Engineer: Which surface of the target does this antibody Fv cover? The target is a galectin from Bacillaceae, and these are the sequences.

Target: MLTEADAFRKDGFITVVLFGRLPTPCDEVVVLGYYPANEFGPARVFLREGRKPGMENMFCIQTLGKIWSINRIIPDRYSPIVEIYINDQLVREIRVIEFTELGFHNLH

Starting design: VH: EVQLVQSGAEVKKPGESLKISCKGSGYTSTDQSTGWVRQMPGKGLEWMGIIYTGAGLIRYSPSFQGQVTISADKSISTAYLQWSSLKASDTAMYYCARKGQDPWMSMTLLYWGQGTLVTVSS VL: QSVLTQPPSVSGAPGQRVTISCTGSSSNIGGGSVVHWYQQLPGTAPKLLIYGNNYRASGVPDRFSGSKSGTSASLAITGLQSEDEADYYCQSLIRSQFIWVFGGGTKLTVL

Analyst: It covers a set of strands and the neighbouring loops. The target's strands contribute Arg44, Phe46, Ile81, Glu83, Tyr85 and the stretch from Leu90 to Arg95, while its loops contribute Ala37 to Pro42 and Tyr78 to Pro80. Numbering is sequential along each chain and follows no antibody scheme. All structures and outcomes here are computed, with no experimental confirmation. Each trial is compared with the template, meaning the best design so far.

Engineer: Does light-chain Phe98 to Ile favour binding or disfavour it?

Analyst: It strongly disfavours predicted binding. Phe98, in CDR-L3, rests against the target's Pro42, Ser79 and Pro80. The Ile variant cannot be placed reliably, so its contacts are unknown. Aromatic faces pair well with proline rings, and a smaller, branched side chain probably cannot reproduce that fit.

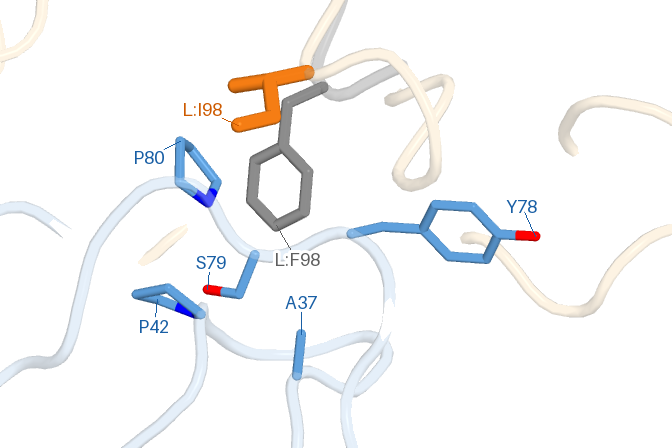
Light-chain Phe98 to Ile is overlaid on the template's pose, with the old side chain gray, the new one orange, and target residues including Pro42, Ser79 and Pro80 blue. Each close-up shows one of several predicted models, with close polar atoms joined by dashes; the text counts only contacts that most of the models share.

Engineer: If heavy-chain Met107 to Tyr were adopted, would it be worth keeping?

Analyst: Yes, predicted binding improves, and this variant becomes the template. Met107, in CDR-H3, lies along the target's Phe40, Gly41 and Pro42. Tyr keeps those contacts, reaches Glu39 and hydrogen bonds to the Gly41 backbone. That fuller fit to the loop seems to outweigh losses elsewhere, including the hydrogen bond from heavy-chain Gly54 to target Glu93.

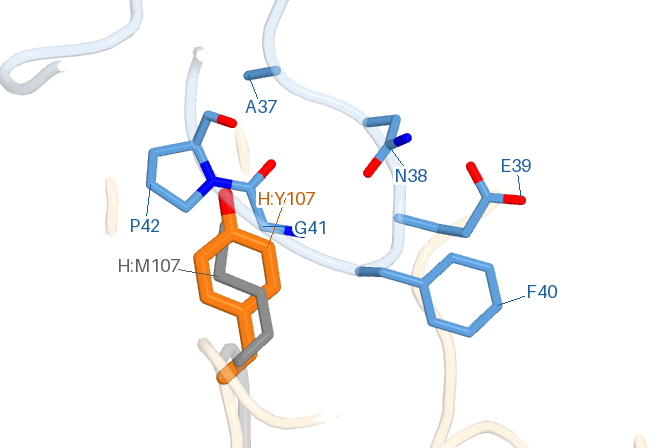
Heavy-chain Met107 to Tyr is shown beside the target loop from Ala37 to Pro42.

Engineer: Would the light-chain Arg95 to Ile variant bind better or worse than the template?

Analyst: Far worse, by prediction. This CDR-L3 arginine lies against the target's Asn38 and Glu39. With Ile there is no dependable bound arrangement to inspect, so I can only infer that a long, positive side chain suits this polar, acidic spot better than a short hydrocarbon.

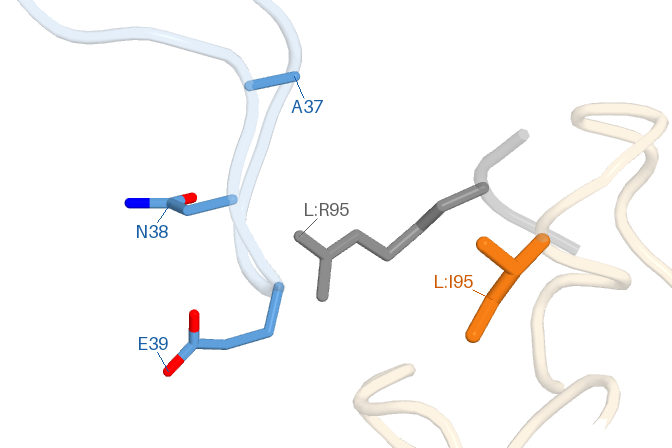
Light-chain Arg95 to Ile is overlaid on the template's pose near target Ala37, Asn38 and Glu39.

Engineer: Should light-chain Ser33 to Pro be avoided?

Analyst: Not necessarily; it is predicted to be neutral, and the template keeps Ser. This CDR-L1 serine has no consistent contact with the target, and Pro only grazes target Glu39. The position seems too peripheral for this substitution to matter.

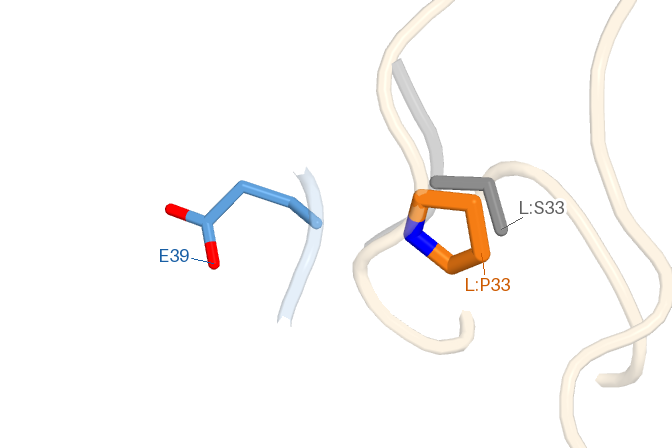
Light-chain Ser33 to Pro is shown with target Glu39.

Engineer: Does heavy-chain Tyr107 to Trp help binding or hinder it?

Analyst: It hinders modelled binding. Trp still covers the target from Glu39 to Pro42, but its hydrogen bond goes to the backbone of Asn38 instead of Gly41. Although some contacts appear elsewhere, heavy-chain Lys99 loses its salt bridge to target Glu93. The bulkier ring may shift the interface at the expense of those interactions.

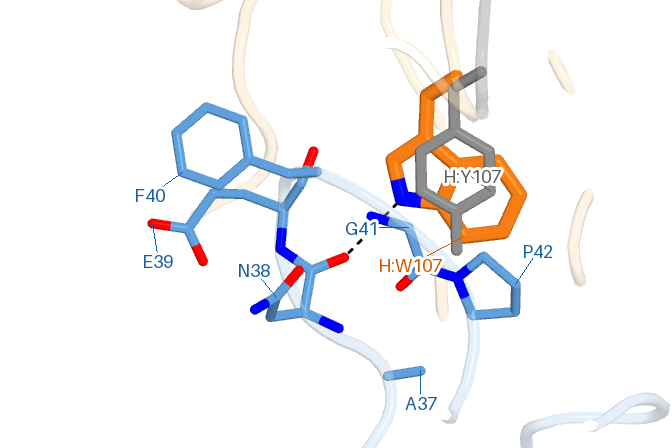
Heavy-chain Tyr107 to Trp is shown against target residues Ala37 to Pro42.

Engineer: Would heavy-chain Asp102 to Ser be worth keeping for binding purposes?

Analyst: Yes, computed binding improves, and Ser102 joins the template. Either residue at this CDR-H3 position only brushes target Tyr85, so direct contacts do not explain the gain. Heavy-chain Gln101 now meets target Leu90, and shedding a negative charge may help against a surface bearing Glu83 and Glu93. The new structure also puts heavy-chain Asp31 close to the like charge of target Glu93.

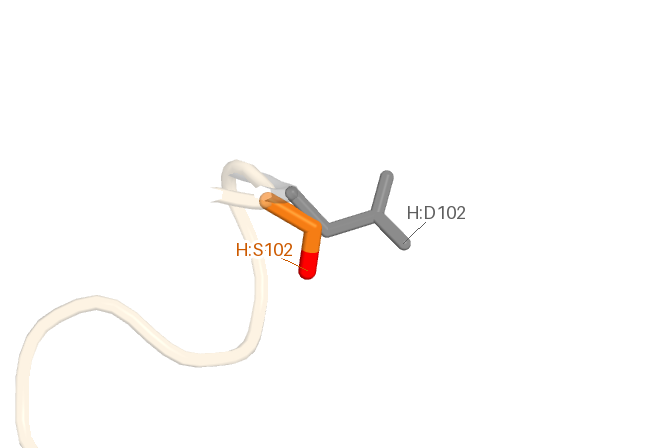
Heavy-chain Asp102 to Ser is shown with no target residue near enough to be drawn.

Engineer: Would heavy-chain Leu57 to Val bind better or worse than the template?

Analyst: Neither; the prediction is about the same, so the template is unchanged. In CDR-H2, Leu57 touches the target's Pro80, whereas Val sits against the target's Ile81 and Arg95. It looks like an even trade, and the contacts gained elsewhere bring no clear benefit.

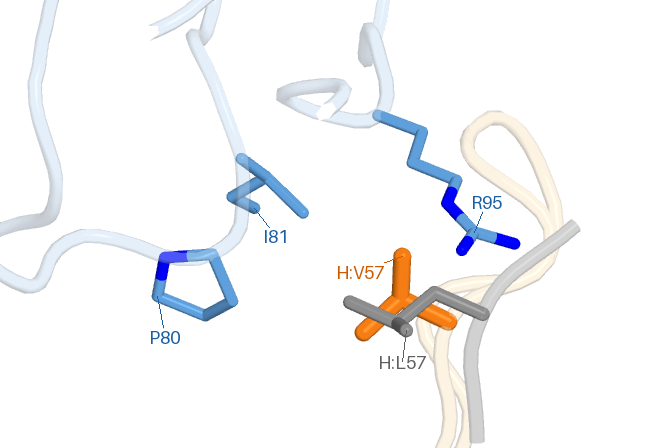
Heavy-chain Leu57 to Val is shown with target Pro80, Ile81 and Arg95.

Engineer: Should light-chain Arg95 to His be avoided?

Analyst: Yes, predicted binding drops. In the current template, this arginine contacts target Asn38 and hydrogen bonds to the backbone of target Ala37. His touches Asn38 and Glu39 but lacks that bond, and heavy-chain Gln101 loses its hold on target Tyr85 and Leu90. His is shorter and mostly uncharged, so, as with Ile, reach or charge may be what is missing.

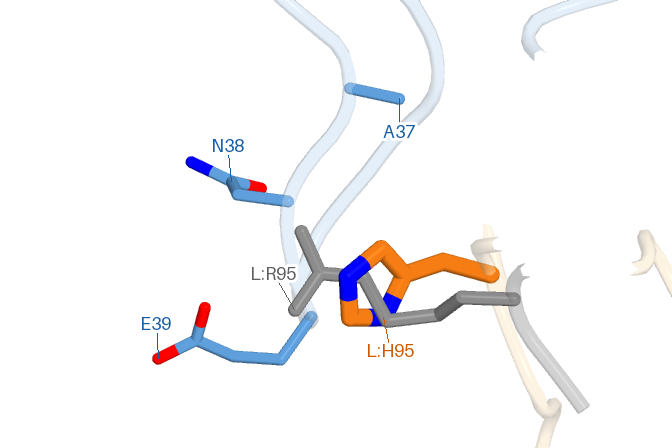
Light-chain Arg95 to His is shown beside target Ala37, Asn38 and Glu39.

Engineer: Do heavy-chain Asp31 to Val and heavy-chain Leu57 to Val together favour binding or disfavour it?

Analyst: They favour it in the prediction, and both enter the template. Asp31, in CDR-H1, hydrogen bonds to the backbone of target Glu93 but brings two negative charges together. Val31 gives up that bond and lies along the target strand from Leu90 to Glu93. Val57 again trades target Pro80 for Ile81 and Arg95. Since Val57 alone is neutral on the same template, the gain probably comes from Val31 replacing repulsion with nonpolar contact, though the two may cooperate.

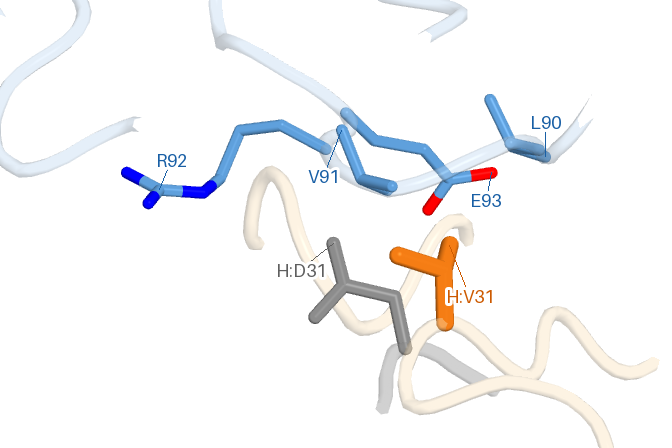
Heavy-chain Asp31 to Val is shown along target Leu90, Val91, Arg92 and Glu93.

Engineer: If heavy-chain Ser106 to Arg were adopted, would it be worth keeping?

Analyst: No, predicted binding declines sharply. Ser106, in CDR-H3, hydrogen bonds to target Glu83. Arg forms a salt bridge there, touches target Gly41 and adds a backbone hydrogen bond with target Phe40. Those attractive contacts do not explain the result. However, heavy-chain Gln101 parts from target Leu90, and light-chain Val34 from target Phe40, so the large side chain may crowd a site suited to a small one.

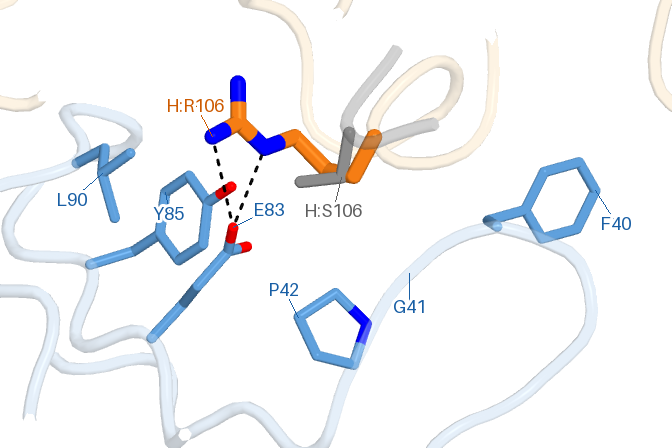
Heavy-chain Ser106 to Arg is shown among target residues including Phe40, Gly41 and Glu83.

Engineer: Would the heavy-chain Tyr107 to Arg variant bind better or worse than the template?

Analyst: It is expected to bind far worse. Tyr107 now hydrogen bonds to the target backbone at both Asn38 and Gly41. Arg preserves those bonds but loses contact with Glu39 and Pro42, while light-chain Phe98 loses target Ala37 and Ser79. Hydrogen bonds alone appear insufficient without the ring's broad contact.

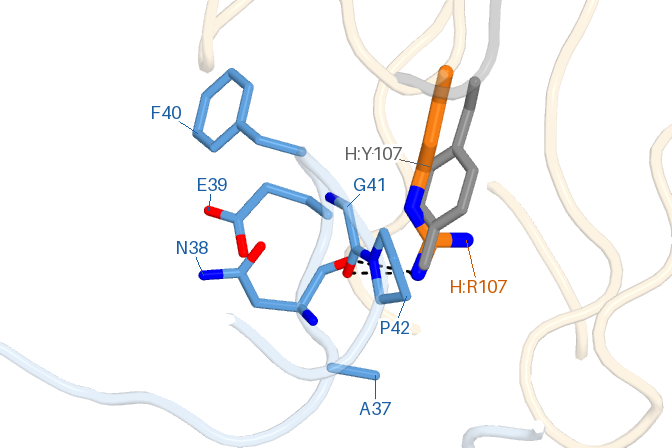
Heavy-chain Tyr107 to Arg is shown with the target loop from Ala37 to Pro42.

Engineer: Should heavy-chain Tyr52 to Trp be avoided?

Analyst: Not necessarily; computed binding hardly changes, and Tyr stays. Both rings at this CDR-H2 position rest on the target's Ile81 and Glu93. Trp also reaches Pro80, but the hydrogen bond from heavy-chain Ser33 to target Glu93 disappears, along with some other contacts. Gains and losses plausibly cancel.

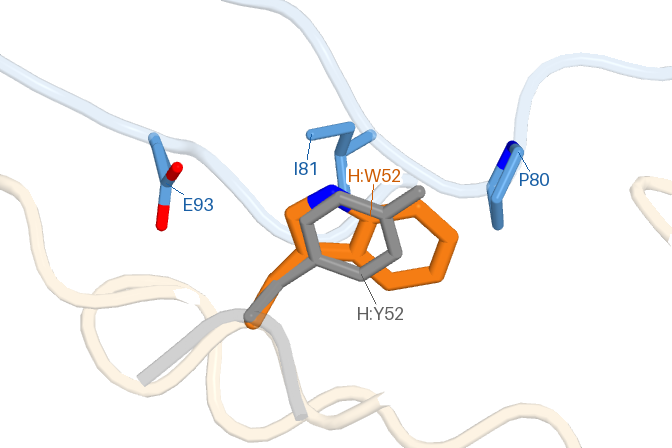
Heavy-chain Tyr52 to Trp is shown beside target Pro80, Ile81 and Glu93.

Engineer: Does heavy-chain Pro103 to Gly favour binding or disfavour it?

Analyst: It disfavours predicted binding. Pro103, in CDR-H3, nestles against the target's Phe46 and Tyr85 while its backbone hydrogen bonds to target Arg44. Gly keeps the bond but has no side chain to meet those aromatic rings. Its flexibility may also make the loop costlier to hold in place.

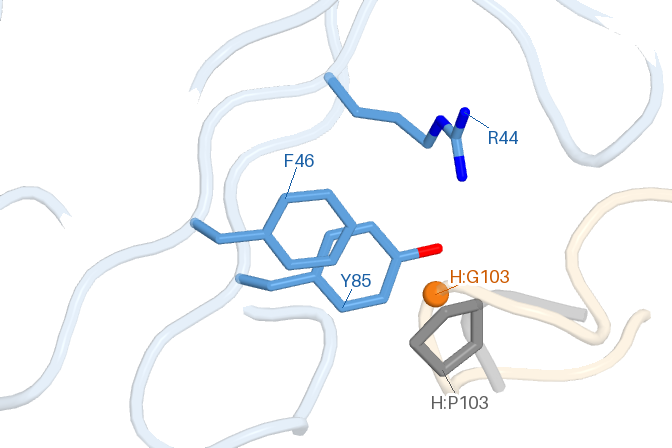
Heavy-chain Pro103 to Gly is shown with target Arg44, Phe46 and Tyr85.

Engineer: Would heavy-chain Tyr107 to Met be worth adopting in this template?

Analyst: No, modelled binding declines. Restoring the starting residue leaves contact only with target Gly41 and removes the hydrogen bonds to the target backbone. This agrees with the earlier comparison, suggesting that Tyr's ring and hydroxyl remain useful after the other substitutions.

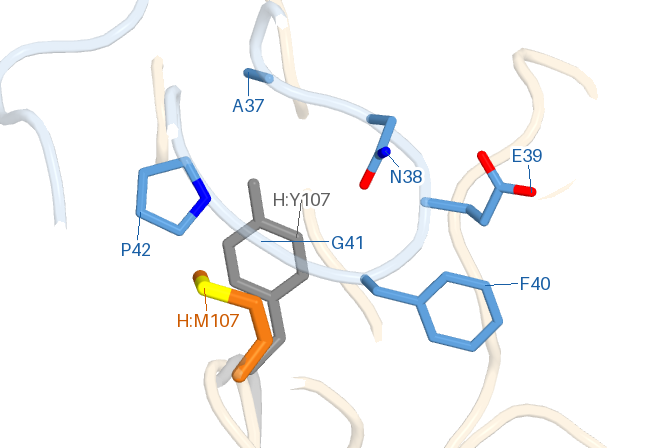
Heavy-chain Tyr107 to Met is shown against target residues Ala37 to Pro42.

Engineer: Would a variant with heavy-chain Ser106 to Arg and light-chain Phe98 to Trp bind better or worse than the template?

Analyst: Worse, as predicted here. Arg106 again replaces the hydrogen bond to target Glu83 with a salt bridge, and contacts elsewhere fall away, including light-chain Arg95 with target Asn38. Trp98 meets the same target residues as Phe: Ala37, Pro42 and Tyr78 to Pro80. Arg106 is the likely liability, given its large penalty alone. Trp98 may soften that penalty, but no trial tests it by itself.

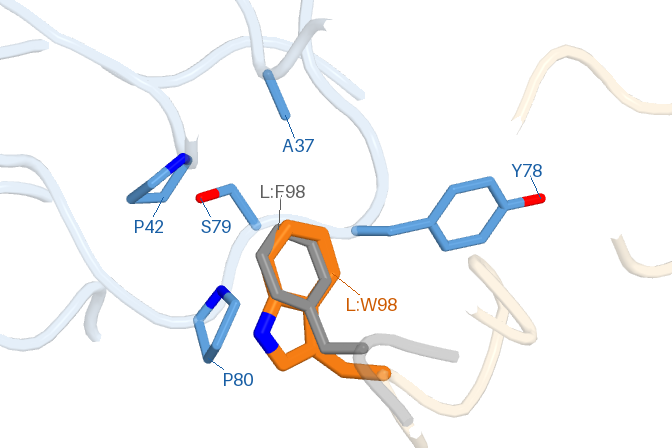
Light-chain Phe98 to Trp is shown with target Ala37, Pro42, Tyr78, Ser79 and Pro80.

Engineer: Which design ranks best overall?

Analyst: The one carrying heavy-chain Asp31 to Val, Leu57 to Val, Asp102 to Ser and Met107 to Tyr, with the light chain unchanged. Its predicted binding is far better than the starting design's, and its interface is modelled with confidence.

Final design: VH: EVQLVQSGAEVKKPGESLKISCKGSGYTSTVQSTGWVRQMPGKGLEWMGIIYTGAGVIRYSPSFQGQVTISADKSISTAYLQWSSLKASDTAMYYCARKGQSPWMSYTLLYWGQGTLVTVSS VL: QSVLTQPPSVSGAPGQRVTISCTGSSSNIGGGSVVHWYQQLPGTAPKLLIYGNNYRASGVPDRFSGSKSGTSASLAITGLQSEDEADYYCQSLIRSQFIWVFGGGTKLTVL

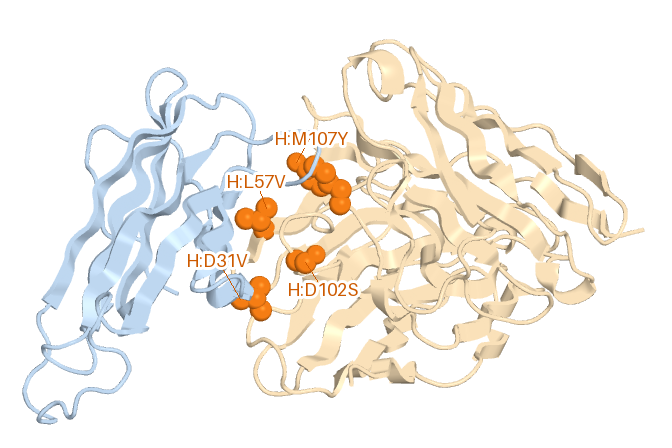
The whole final complex is shown with the target pale blue, the binder pale orange, and the side chains that differ from the start as orange spheres.

Engineer: So what does this target want from a binder?

Analyst: At the target's loops, the predictions favour aromatic rings backed by polar contacts. Heavy-chain Tyr107 combines broad coverage with hydrogen bonds to the target backbone and outranks Met, Trp and Arg. Light-chain Phe98 sets a ring against target Pro42 and Pro80, and light-chain Arg95 offers a long, positive side chain beside target Asn38 and Glu39.

On the strands, they favour compact heavy-chain residues: nonpolar Val31 along target Leu90 to Glu93, Pro103 against target Phe46 and Tyr85, and Ser106 bonded to target Glu83. Heavy-chain Lys99 bridges target Glu83 and Glu93, though no trial varies it. There is some latitude for Tyr or Trp at heavy-chain 52, Leu or Val at heavy-chain 57, and Ser or Pro at light-chain 33.

The predictions argue against Asp at heavy-chain 102 and probably 31, Gly at heavy-chain 103, Ile at light-chain 98, and Ile or His at light-chain 95. They also argue against Arg at heavy-chain 106, even though it makes a salt bridge.